The binder covers a patch of an acylphosphatase from Halobacteria that spans a helical face, an adjoining loop and part of a strand. Acidic side chains dot this surface, among polar and hydrophobic ones. The binder is a nanobody, which reaches the patch with its three variable loops, CDR1, CDR2 and CDR3.

Target sequence: MSDSSRTRAHVYVSGHVQGVYYRATTRDTARDLGVDGWVKNLSDGRVEAVFEGPRDDVESMVQWCHDGSPMASVDDVDVTYEDPKGETGFRVER

Starting nanobody: EVQLVESGGGLVQPGGSLRLSCAASGFHFHVFRMSWVRQAPGKGLEWVADIRHSGSKKYYVDSVKGRFTISRDNAKKSLYLQMNSLRAEDTAVYYCARVNYDEGRRPYYDHRGQGTLVTVSS

Predicted structure:
Amino acid sequence: MSDSSRTRAHVYVSGHVQGVYYRATTRDTARDLGVDGWVKNLSDGRVEAVFEGPRDDVESMVQWCHDGSPMASVDDVDVTYEDPKGETGFRVER
Amino acid sequence: EVQLVESGGGLVQPGGSLRLSCAASGFHFHVFRMSWVRQAPGKGLEWVADIRHSGSKKYYVDSVKGRFTISRDNAKKSLYLQMNSLRAEDTAVYYCARVNYDEGRRPYYDHRGQGTLVTVSS
Repeated sequence: MSDSSRTRAHVYVSGHVQGVYYRATTRDTARDLGVDGWVKNLSDGRVEAVFEGPRDDVESMVQWCHDGSPMASVDDVDVTYEDPKGETGFRVER
Repeated sequence: EVQLVESGGGLVQPGGSLRLSCAASGFHFHVFRMSWVRQAPGKGLEWVADIRHSGSKKYYVDSVKGRFTISRDNAKKSLYLQMNSLRAEDTAVYYCARVNYDEGRRPYYDHRGQGTLVTVSS
């Protein structure tokens, strides 16, 4: 039984995560799960994302981030949970 | 509810082969790293193999490399372990396990099935 309460996860992903389709794959997976939010590359080499939606679905996206896109090599996933901010749809930022 | 159901175990002679299956339900199987782990009689759990959510990378304990192959079919929500060249020391209950990461970032198994017994004996 899925958790229907709305949750927001704010995530920073470290490793070899840029230039490997991480953002595009994140967007596609989030849309498949019906999770709202966004993903972007940071100038320091990390990927930043927010995931907003039902708790079970948001937690699934956070677990996905540990493996990421097929060519990614993830070293760390830093997660902070926040109050929902009304995200609609999922987009790549910038 | 998360469910993992292993099957395919049995009695096999040394040098033989078995294919284990795990049927998953109640969660987004395709976004989780999955593992096979095993427990020999009187021993603790031993990690056997991992597979990333996409199947893009697979990892094995040294004792099974070249003999065992982990695979998954995300459309069927199924995980597999092909075991070839079986040895007496492979005798164990084999479990399908879902990998999770707590906020401390350490991996752990948050769900596993009831297991399937593999006995390798002449």

All structures and outcomes here are computed predictions, and none has been confirmed by experiment. Residues are numbered sequentially along each chain, without an antibody numbering scheme. Each design modifies the current lead, the best sequence so far, which at first is the starting nanobody.

In CDR1, the binder's H30 hydrogen-bonds to the target's D32. What does H30K do?

Result: Predicted affinity is essentially unchanged, and the substitution is not kept. The lysine forms a salt bridge with D32, which suggests that either kind of polar contact serves here.

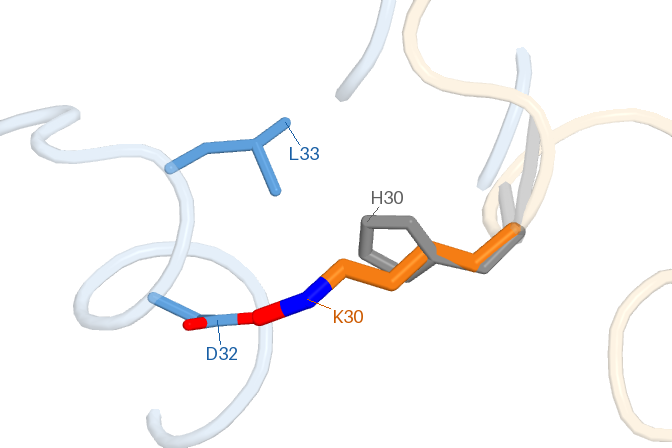
H30K beside target D32 and L33, with the old side chain in gray, the new one in orange and target residues in blue. Only one of the repeated predictions is pictured each time, with dashes for its possible hydrogen bonds; a bond that most other predictions lack is treated as absent in the text.

In CDR2, R52 rests on target D67 and hydrogen-bonds to the backbone of D67, S69 and A72. Its neighbour H53 lies against target W64 and D67, with hydrogen bonds to D67 and G68. How do R52N and H53F fare together?

Result: Predicted binding is far weaker, and both are dropped. The nanobody has no reliable placement on the target. Phenylalanine lacks histidine's polar ring atoms, a possible cause, but the two substitutions cannot be judged separately.

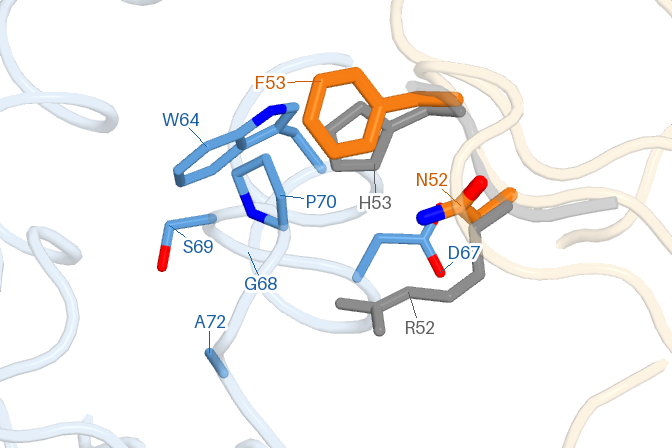
R52N and H53F, with target W64 and the stretch from D67 to A72.

R33, in CDR1, lies against target D67 and forms a salt bridge with it. What follows from R33M?

Result: Predicted affinity falls sharply, so R33 stays. No dependable binding arrangement emerges. Methionine is long but uncharged, so the missing salt bridge is a likely cause.

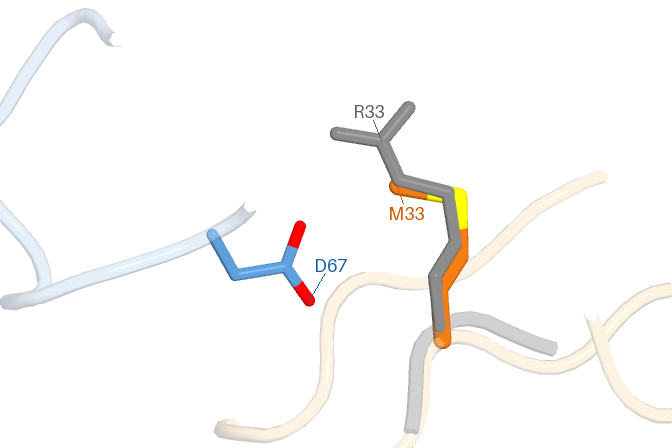
R33M next to target D67.

In CDR3, R105 touches target D76 and makes salt bridges with D76 and D78. How does R105M compare with the current lead?

Result: It comes out behind in the prediction and is set aside. Its position on the target is uncertain, perhaps because methionine offers these aspartates neither a charge nor a hydrogen-bond donor.

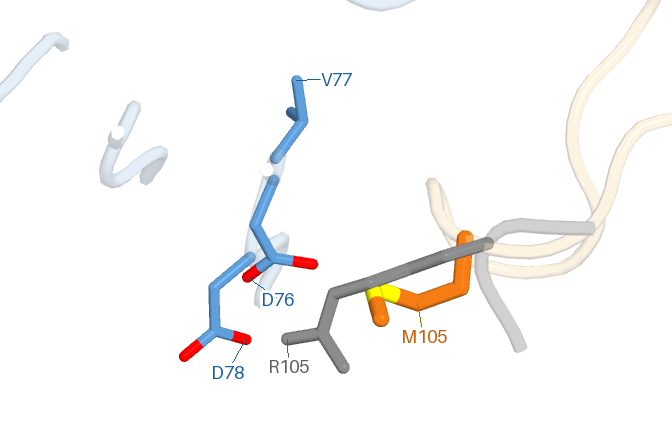
R105M with target D76, V77 and D78.

What happens when R33H puts histidine in place of the binder arginine that pairs with target D67?

Result: The design is a much poorer predicted binder, and the lead is unchanged. Its contacts cannot be assigned with confidence. Histidine is shorter and mostly neutral, so it probably cannot reproduce the charge pairing.

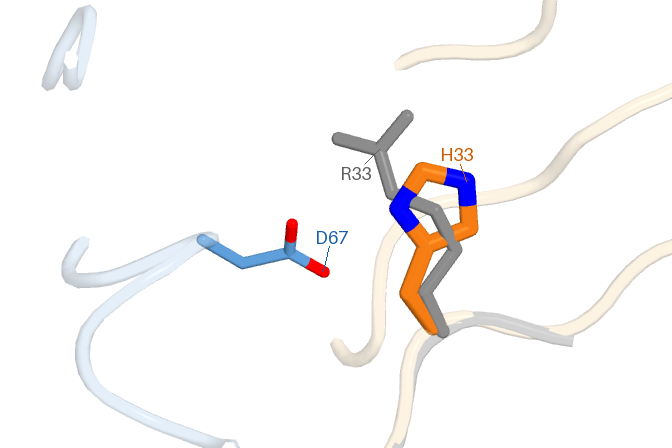
R33H next to target D67.

The binder's R52 reaches the target backbone at D67, S69 and A72. What is the effect of R52K?

Result: The two designs are about level in the prediction, and the lead retains arginine. Lysine still rests on D67 and bonds to the backbone of D67 and A72. The bond to S69 disappears and seems to be dispensable.

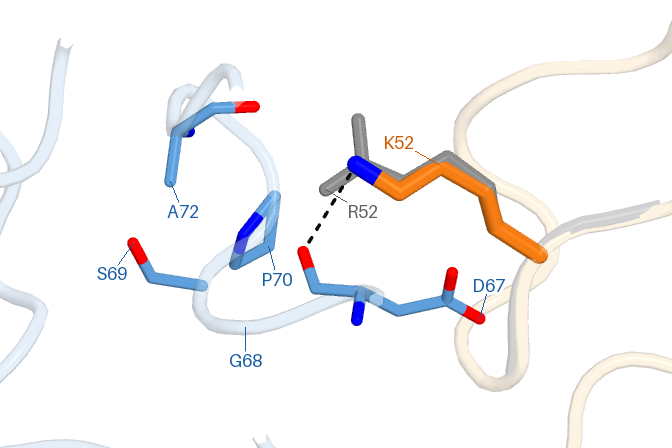
R52K along the target stretch from D67 to A72.

H30I places isoleucine where the binder's histidine hydrogen-bonds to target D32. How does the prediction respond?

Result: Predicted binding is weaker, so H30 remains. The complex has no well-defined arrangement. Since histidine and lysine perform alike, the likely requirement is a polar partner for D32, which isoleucine cannot be.

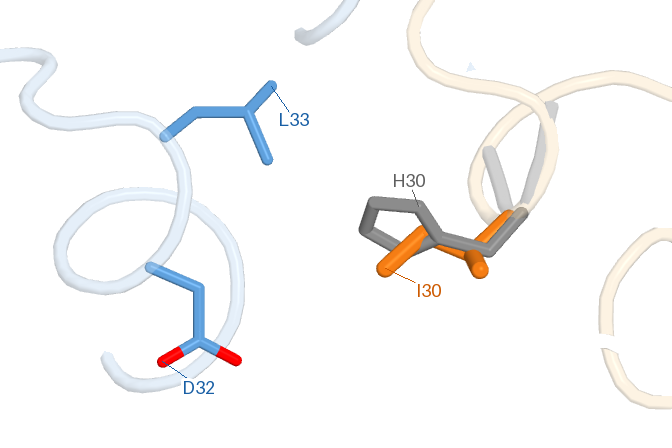
H30I beside target D32 and L33.

N100, in CDR3, sits against Q63 on a target helix and hydrogen-bonds to it. What does N100V do?

Result: Predicted affinity rises greatly, and this design becomes the current lead. Valine keeps the contact with Q63 without the hydrogen bond, while the binder's H53 gains a hydrogen bond to target W64. A compact nonpolar side chain may fit better here and cost less to remove from water than an amide does.

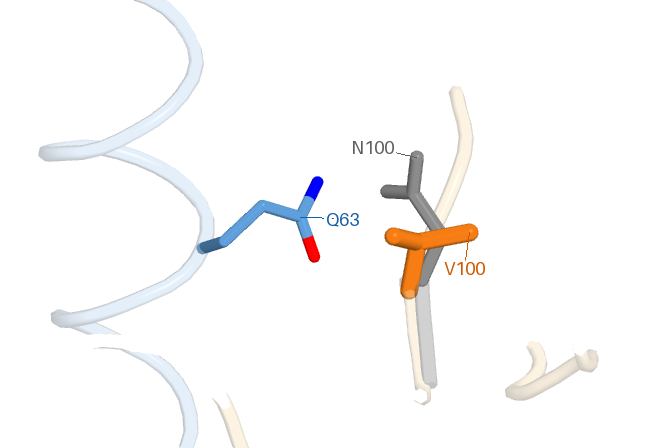
N100V against target Q63.

In the current lead, R105 forms salt bridges with target D76 and D78. Where does R105E leave the design?

Result: It comes out far behind in the prediction and is discarded. The glutamate makes no lasting contact with the target, probably because the aspartates repel its negative charge.

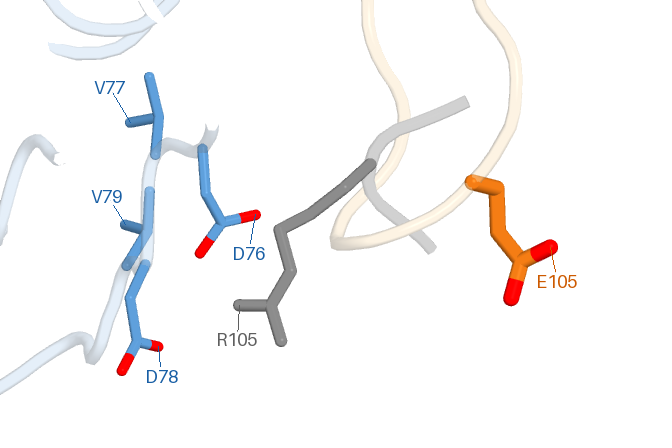
R105E with target residues D76 to V79.

The binder's R52 now has a salt bridge to target D67 as well as its backbone bonds, and V100 rests on target Q63. What comes of pairing R52Y with V100N?

Result: Predicted affinity falls steeply, and neither is kept. Tyrosine merely leans on D67, although the binder's K57 picks up a bond to the backbone of target A72. N100 regains its hydrogen bond to Q63, and binder H53 loses its bond to target W64. Undoing the valine could explain a large loss by itself, so the tyrosine's share is unclear.

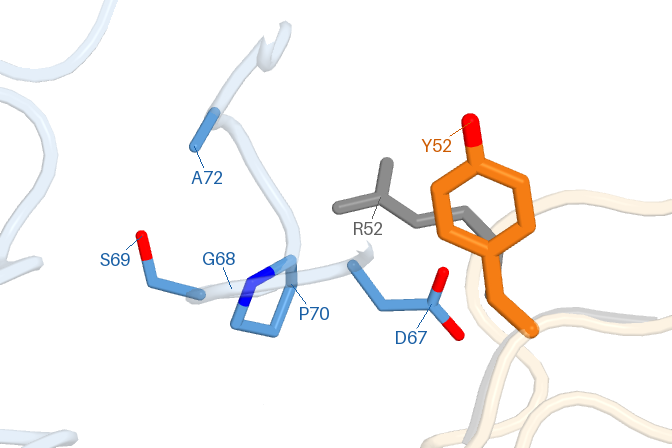
R52Y along the target stretch from D67 to A72.

The binder's H53 hydrogen-bonds to target W64, D67 and G68. In CDR3, Y101 lies against target H66 and bonds through its backbone to Q63. How does a design with H53Y and Y101S perform?

Result: It is a far poorer predicted binder, and the lead stands. No trustworthy placement is found. Tyrosine may crowd position 53 and serine may give up the contact with H66, but either or both could be responsible.

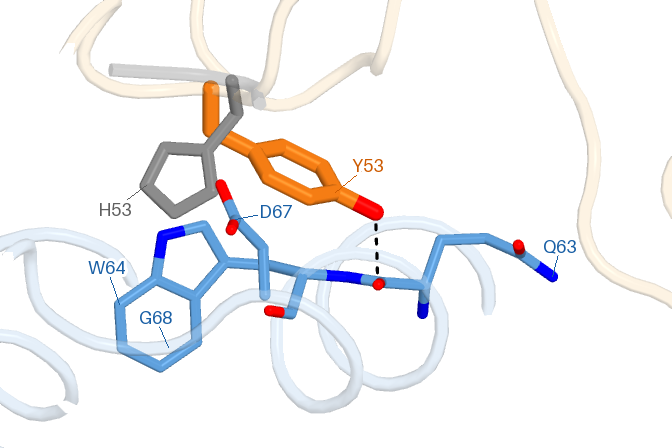
H53Y among target Q63, W64, D67 and G68.

F32, in CDR1, lies across S60 and Q63 on a target helix. What does F32H change?

Result: Predicted affinity falls, and F32 is retained. Histidine touches Q63 but leaves S60. Elsewhere in the binder, V100 loses contact with Q63 and R105 loses its salt bridges, suggesting that the larger, nonpolar ring helps seat CDR3 as well.

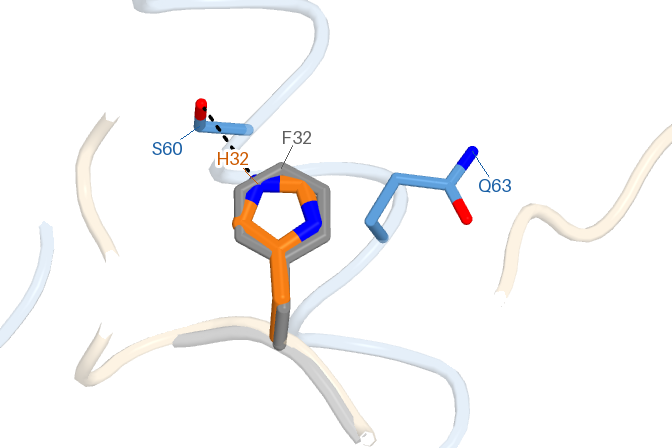
F32H against target S60 and Q63.

The binder's H53 nestles against target W64 and D67, hydrogen-bonding to both and to the backbone of G68. What is the outcome of H53M?

Result: Predicted binding is much weaker, and methionine is not adopted. It preserves the packing and the bond from its own backbone to D67, but loses the bonds to W64 and G68. Binder V31 gains contact with target L33, while R33 and R52 lose part of their hold around target D67. A polar side chain at 53 may help position these binder residues.

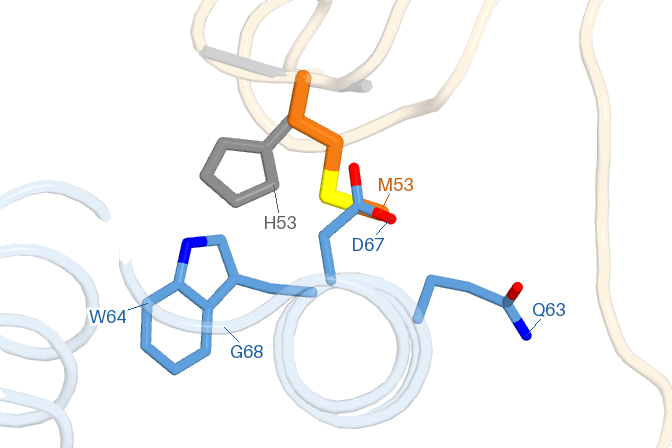
H53M among target Q63, W64, D67 and G68.

H53N puts asparagine at the same binder position, where histidine meets target W64, D67 and G68. How does it compare?

Result: This design comes out ahead in the prediction and becomes the current lead, carrying V100 with it. Asparagine gives up W64 but keeps the contacts with D67 and the bond to the G68 backbone. Binder V31 now reaches target L33, and R105 bonds to the backbone of target V77. Set beside methionine, this suggests that a small side chain able to bond to G68 matters more than contact with W64.

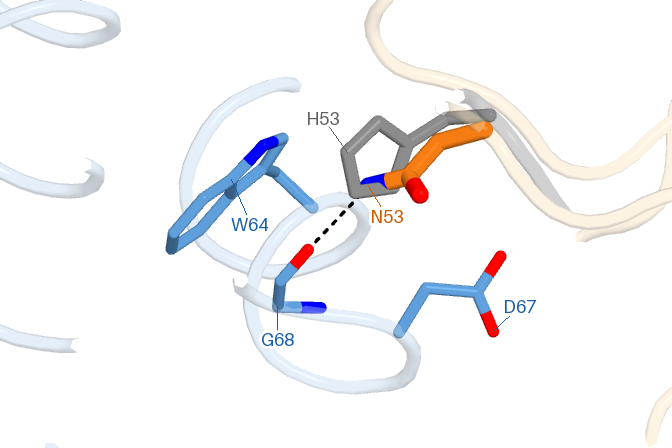
H53N with target W64, D67 and G68.

H28, in CDR1, touches target L33 and hydrogen-bonds to D57, while the binder's N53 bonds to target D67 and G68. What do H28F and N53Y do together?

Result: Predicted affinity falls a long way, and both are rejected. F28 rests on L33 and D57 without the hydrogen bond. Y53 spreads over W64, D67 and G68 and still bonds to G68. Binder K57 gains a bond to target A72, but R33 loses its contact and salt bridge with D67, and R52 its bond to that residue's backbone. The bulky tyrosine may displace its neighbours, though H28F could also contribute.

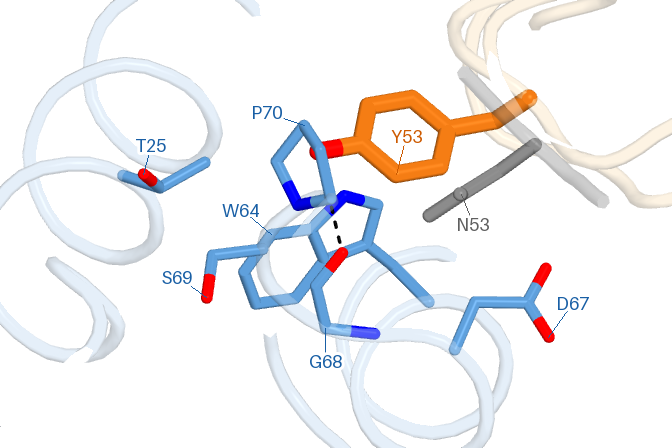
N53Y with target T25, W64 and D67 to P70.

In CDR1, V31 sits among target L33, S60 and W64, and R33 pairs with target D67. What is predicted for V31I with R33H?

Result: The design is a much poorer predicted binder and does not replace the lead. I31 adds contact with target T29, while H33 offers D67 a hydrogen bond in place of the salt bridge. Binder H30 and N53 lose their bonds to target D32 and G68 respectively, and F32 leaves target S60. R33H was very costly alone, so this says little about isoleucine.

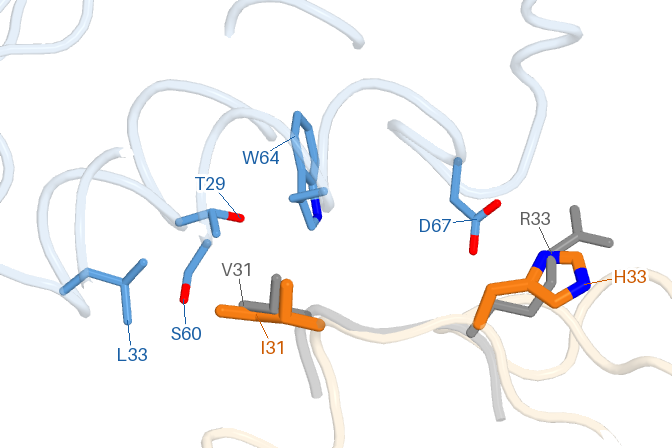
V31I and R33H with target T29, L33, S60, W64 and D67.

The binder's R52 bonds to the target backbone at D67, S69 and A72. Its R105 pairs with target D76 and D78 and bonds to the V77 backbone. What happens with R52T and R105N?

Result: Predicted binding is stronger, and both substitutions enter the current lead. T52 simply rests on D67, while the binder's K57 bonds to target S73 and the backbone of A72. N105 lies against target H66 and D76 and hydrogen-bonds to D76 and the V77 backbone. These contacts may more than compensate for those the arginines made, but neither substitution can be credited alone.

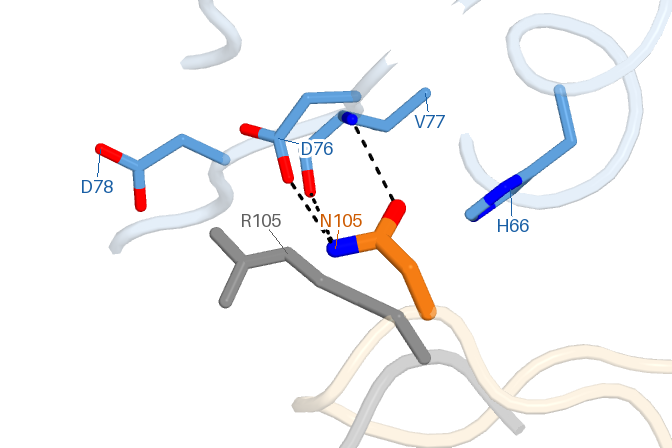
R105N with target H66, D76, V77 and D78.

The binder's F32 still covers target S60 and Q63. How does F32E fare?

Result: It comes out far behind in the prediction, so phenylalanine stays. Glutamate only grazes S60, and binder V100 loses contact with Q63. As with histidine, lost packing is a likely cause, perhaps compounded by a negative charge near an acidic surface.

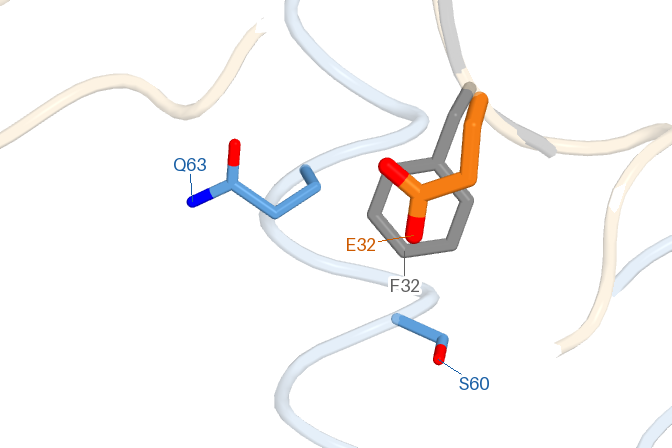
F32E beside target S60 and Q63.

The binder's N53 bonds to target D67 and G68, and its Y101 touches target H66 and bonds to Q63. What follows from N53R with Y101V?

Result: Predicted binding is far weaker, and neither is carried forward. The model settles on no convincing complex, so there are no contacts to explain the loss. Arginine may be too large for position 53, but removing the tyrosine ring could matter too.

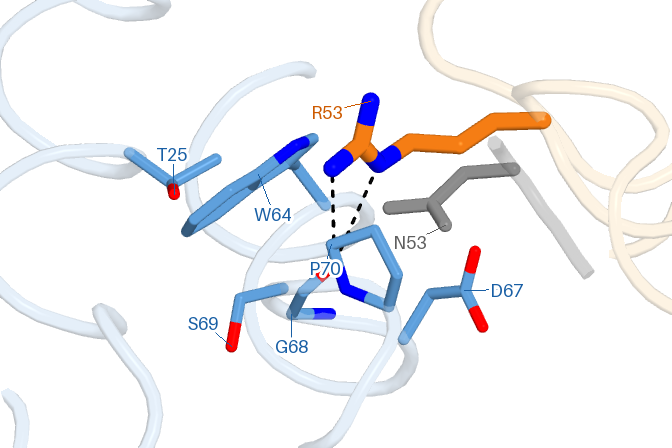
N53R with target T25, W64 and D67 to P70.

The best design of the series carries R52T, H53N, N100V and R105N. It is a far better predicted binder than the starting nanobody, and its interface is modelled with confidence.

Final sequence: EVQLVESGGGLVQPGGSLRLSCAASGFHFHVFRMSWVRQAPGKGLEWVADITNSGSKKYYVDSVKGRFTISRDNAKKSLYLQMNSLRAEDTAVYYCARVVYDEGNRPYYDHRGQGTLVTVSS

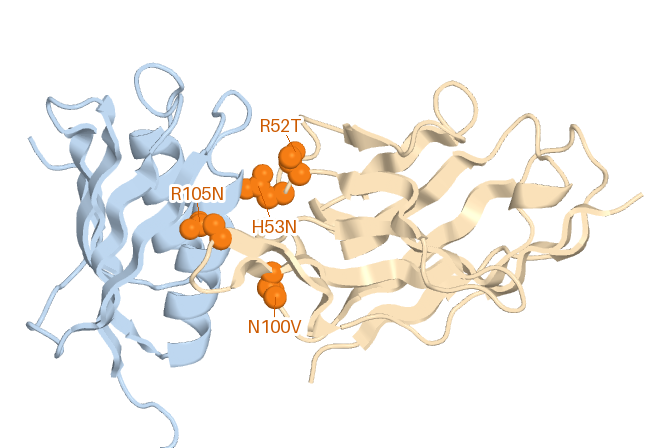
The whole final complex, with the target in pale blue, the binder in pale orange and side chains that differ from the start as orange spheres.

The predictions favor a binder built around the target's D67 and the helical face beside it. Arginine at binder position 33 supplies a salt bridge to D67 that neither methionine nor histidine replaces. Position 53 does best with a small polar side chain, asparagine, bonded to the backbone of target G68. Over target S60 and Q63, the preference is for nonpolar packing, from phenylalanine at 32 and valine at 100.

Toward the edges, the predictions favor hydrogen-bond donors, which need not be charged. Histidine or lysine at binder position 30 suits target D32. Position 52 accepts lysine as readily as arginine, and threonine there is favored together with asparagine at 105, an arrangement in which binder K57 holds the target loop and N105 the strand. The binder's H28, V31 and Y101 also line the interface, but they change only alongside other residues, so their own requirements remain open.

The predictions argue against glutamate at binder positions 32 and 105, and against nonpolar replacements for the polar side chains at 30, 33, 53 and 105. Bulky residues at 53 also look best avoided, although phenylalanine, tyrosine and arginine appear there only in paired substitutions.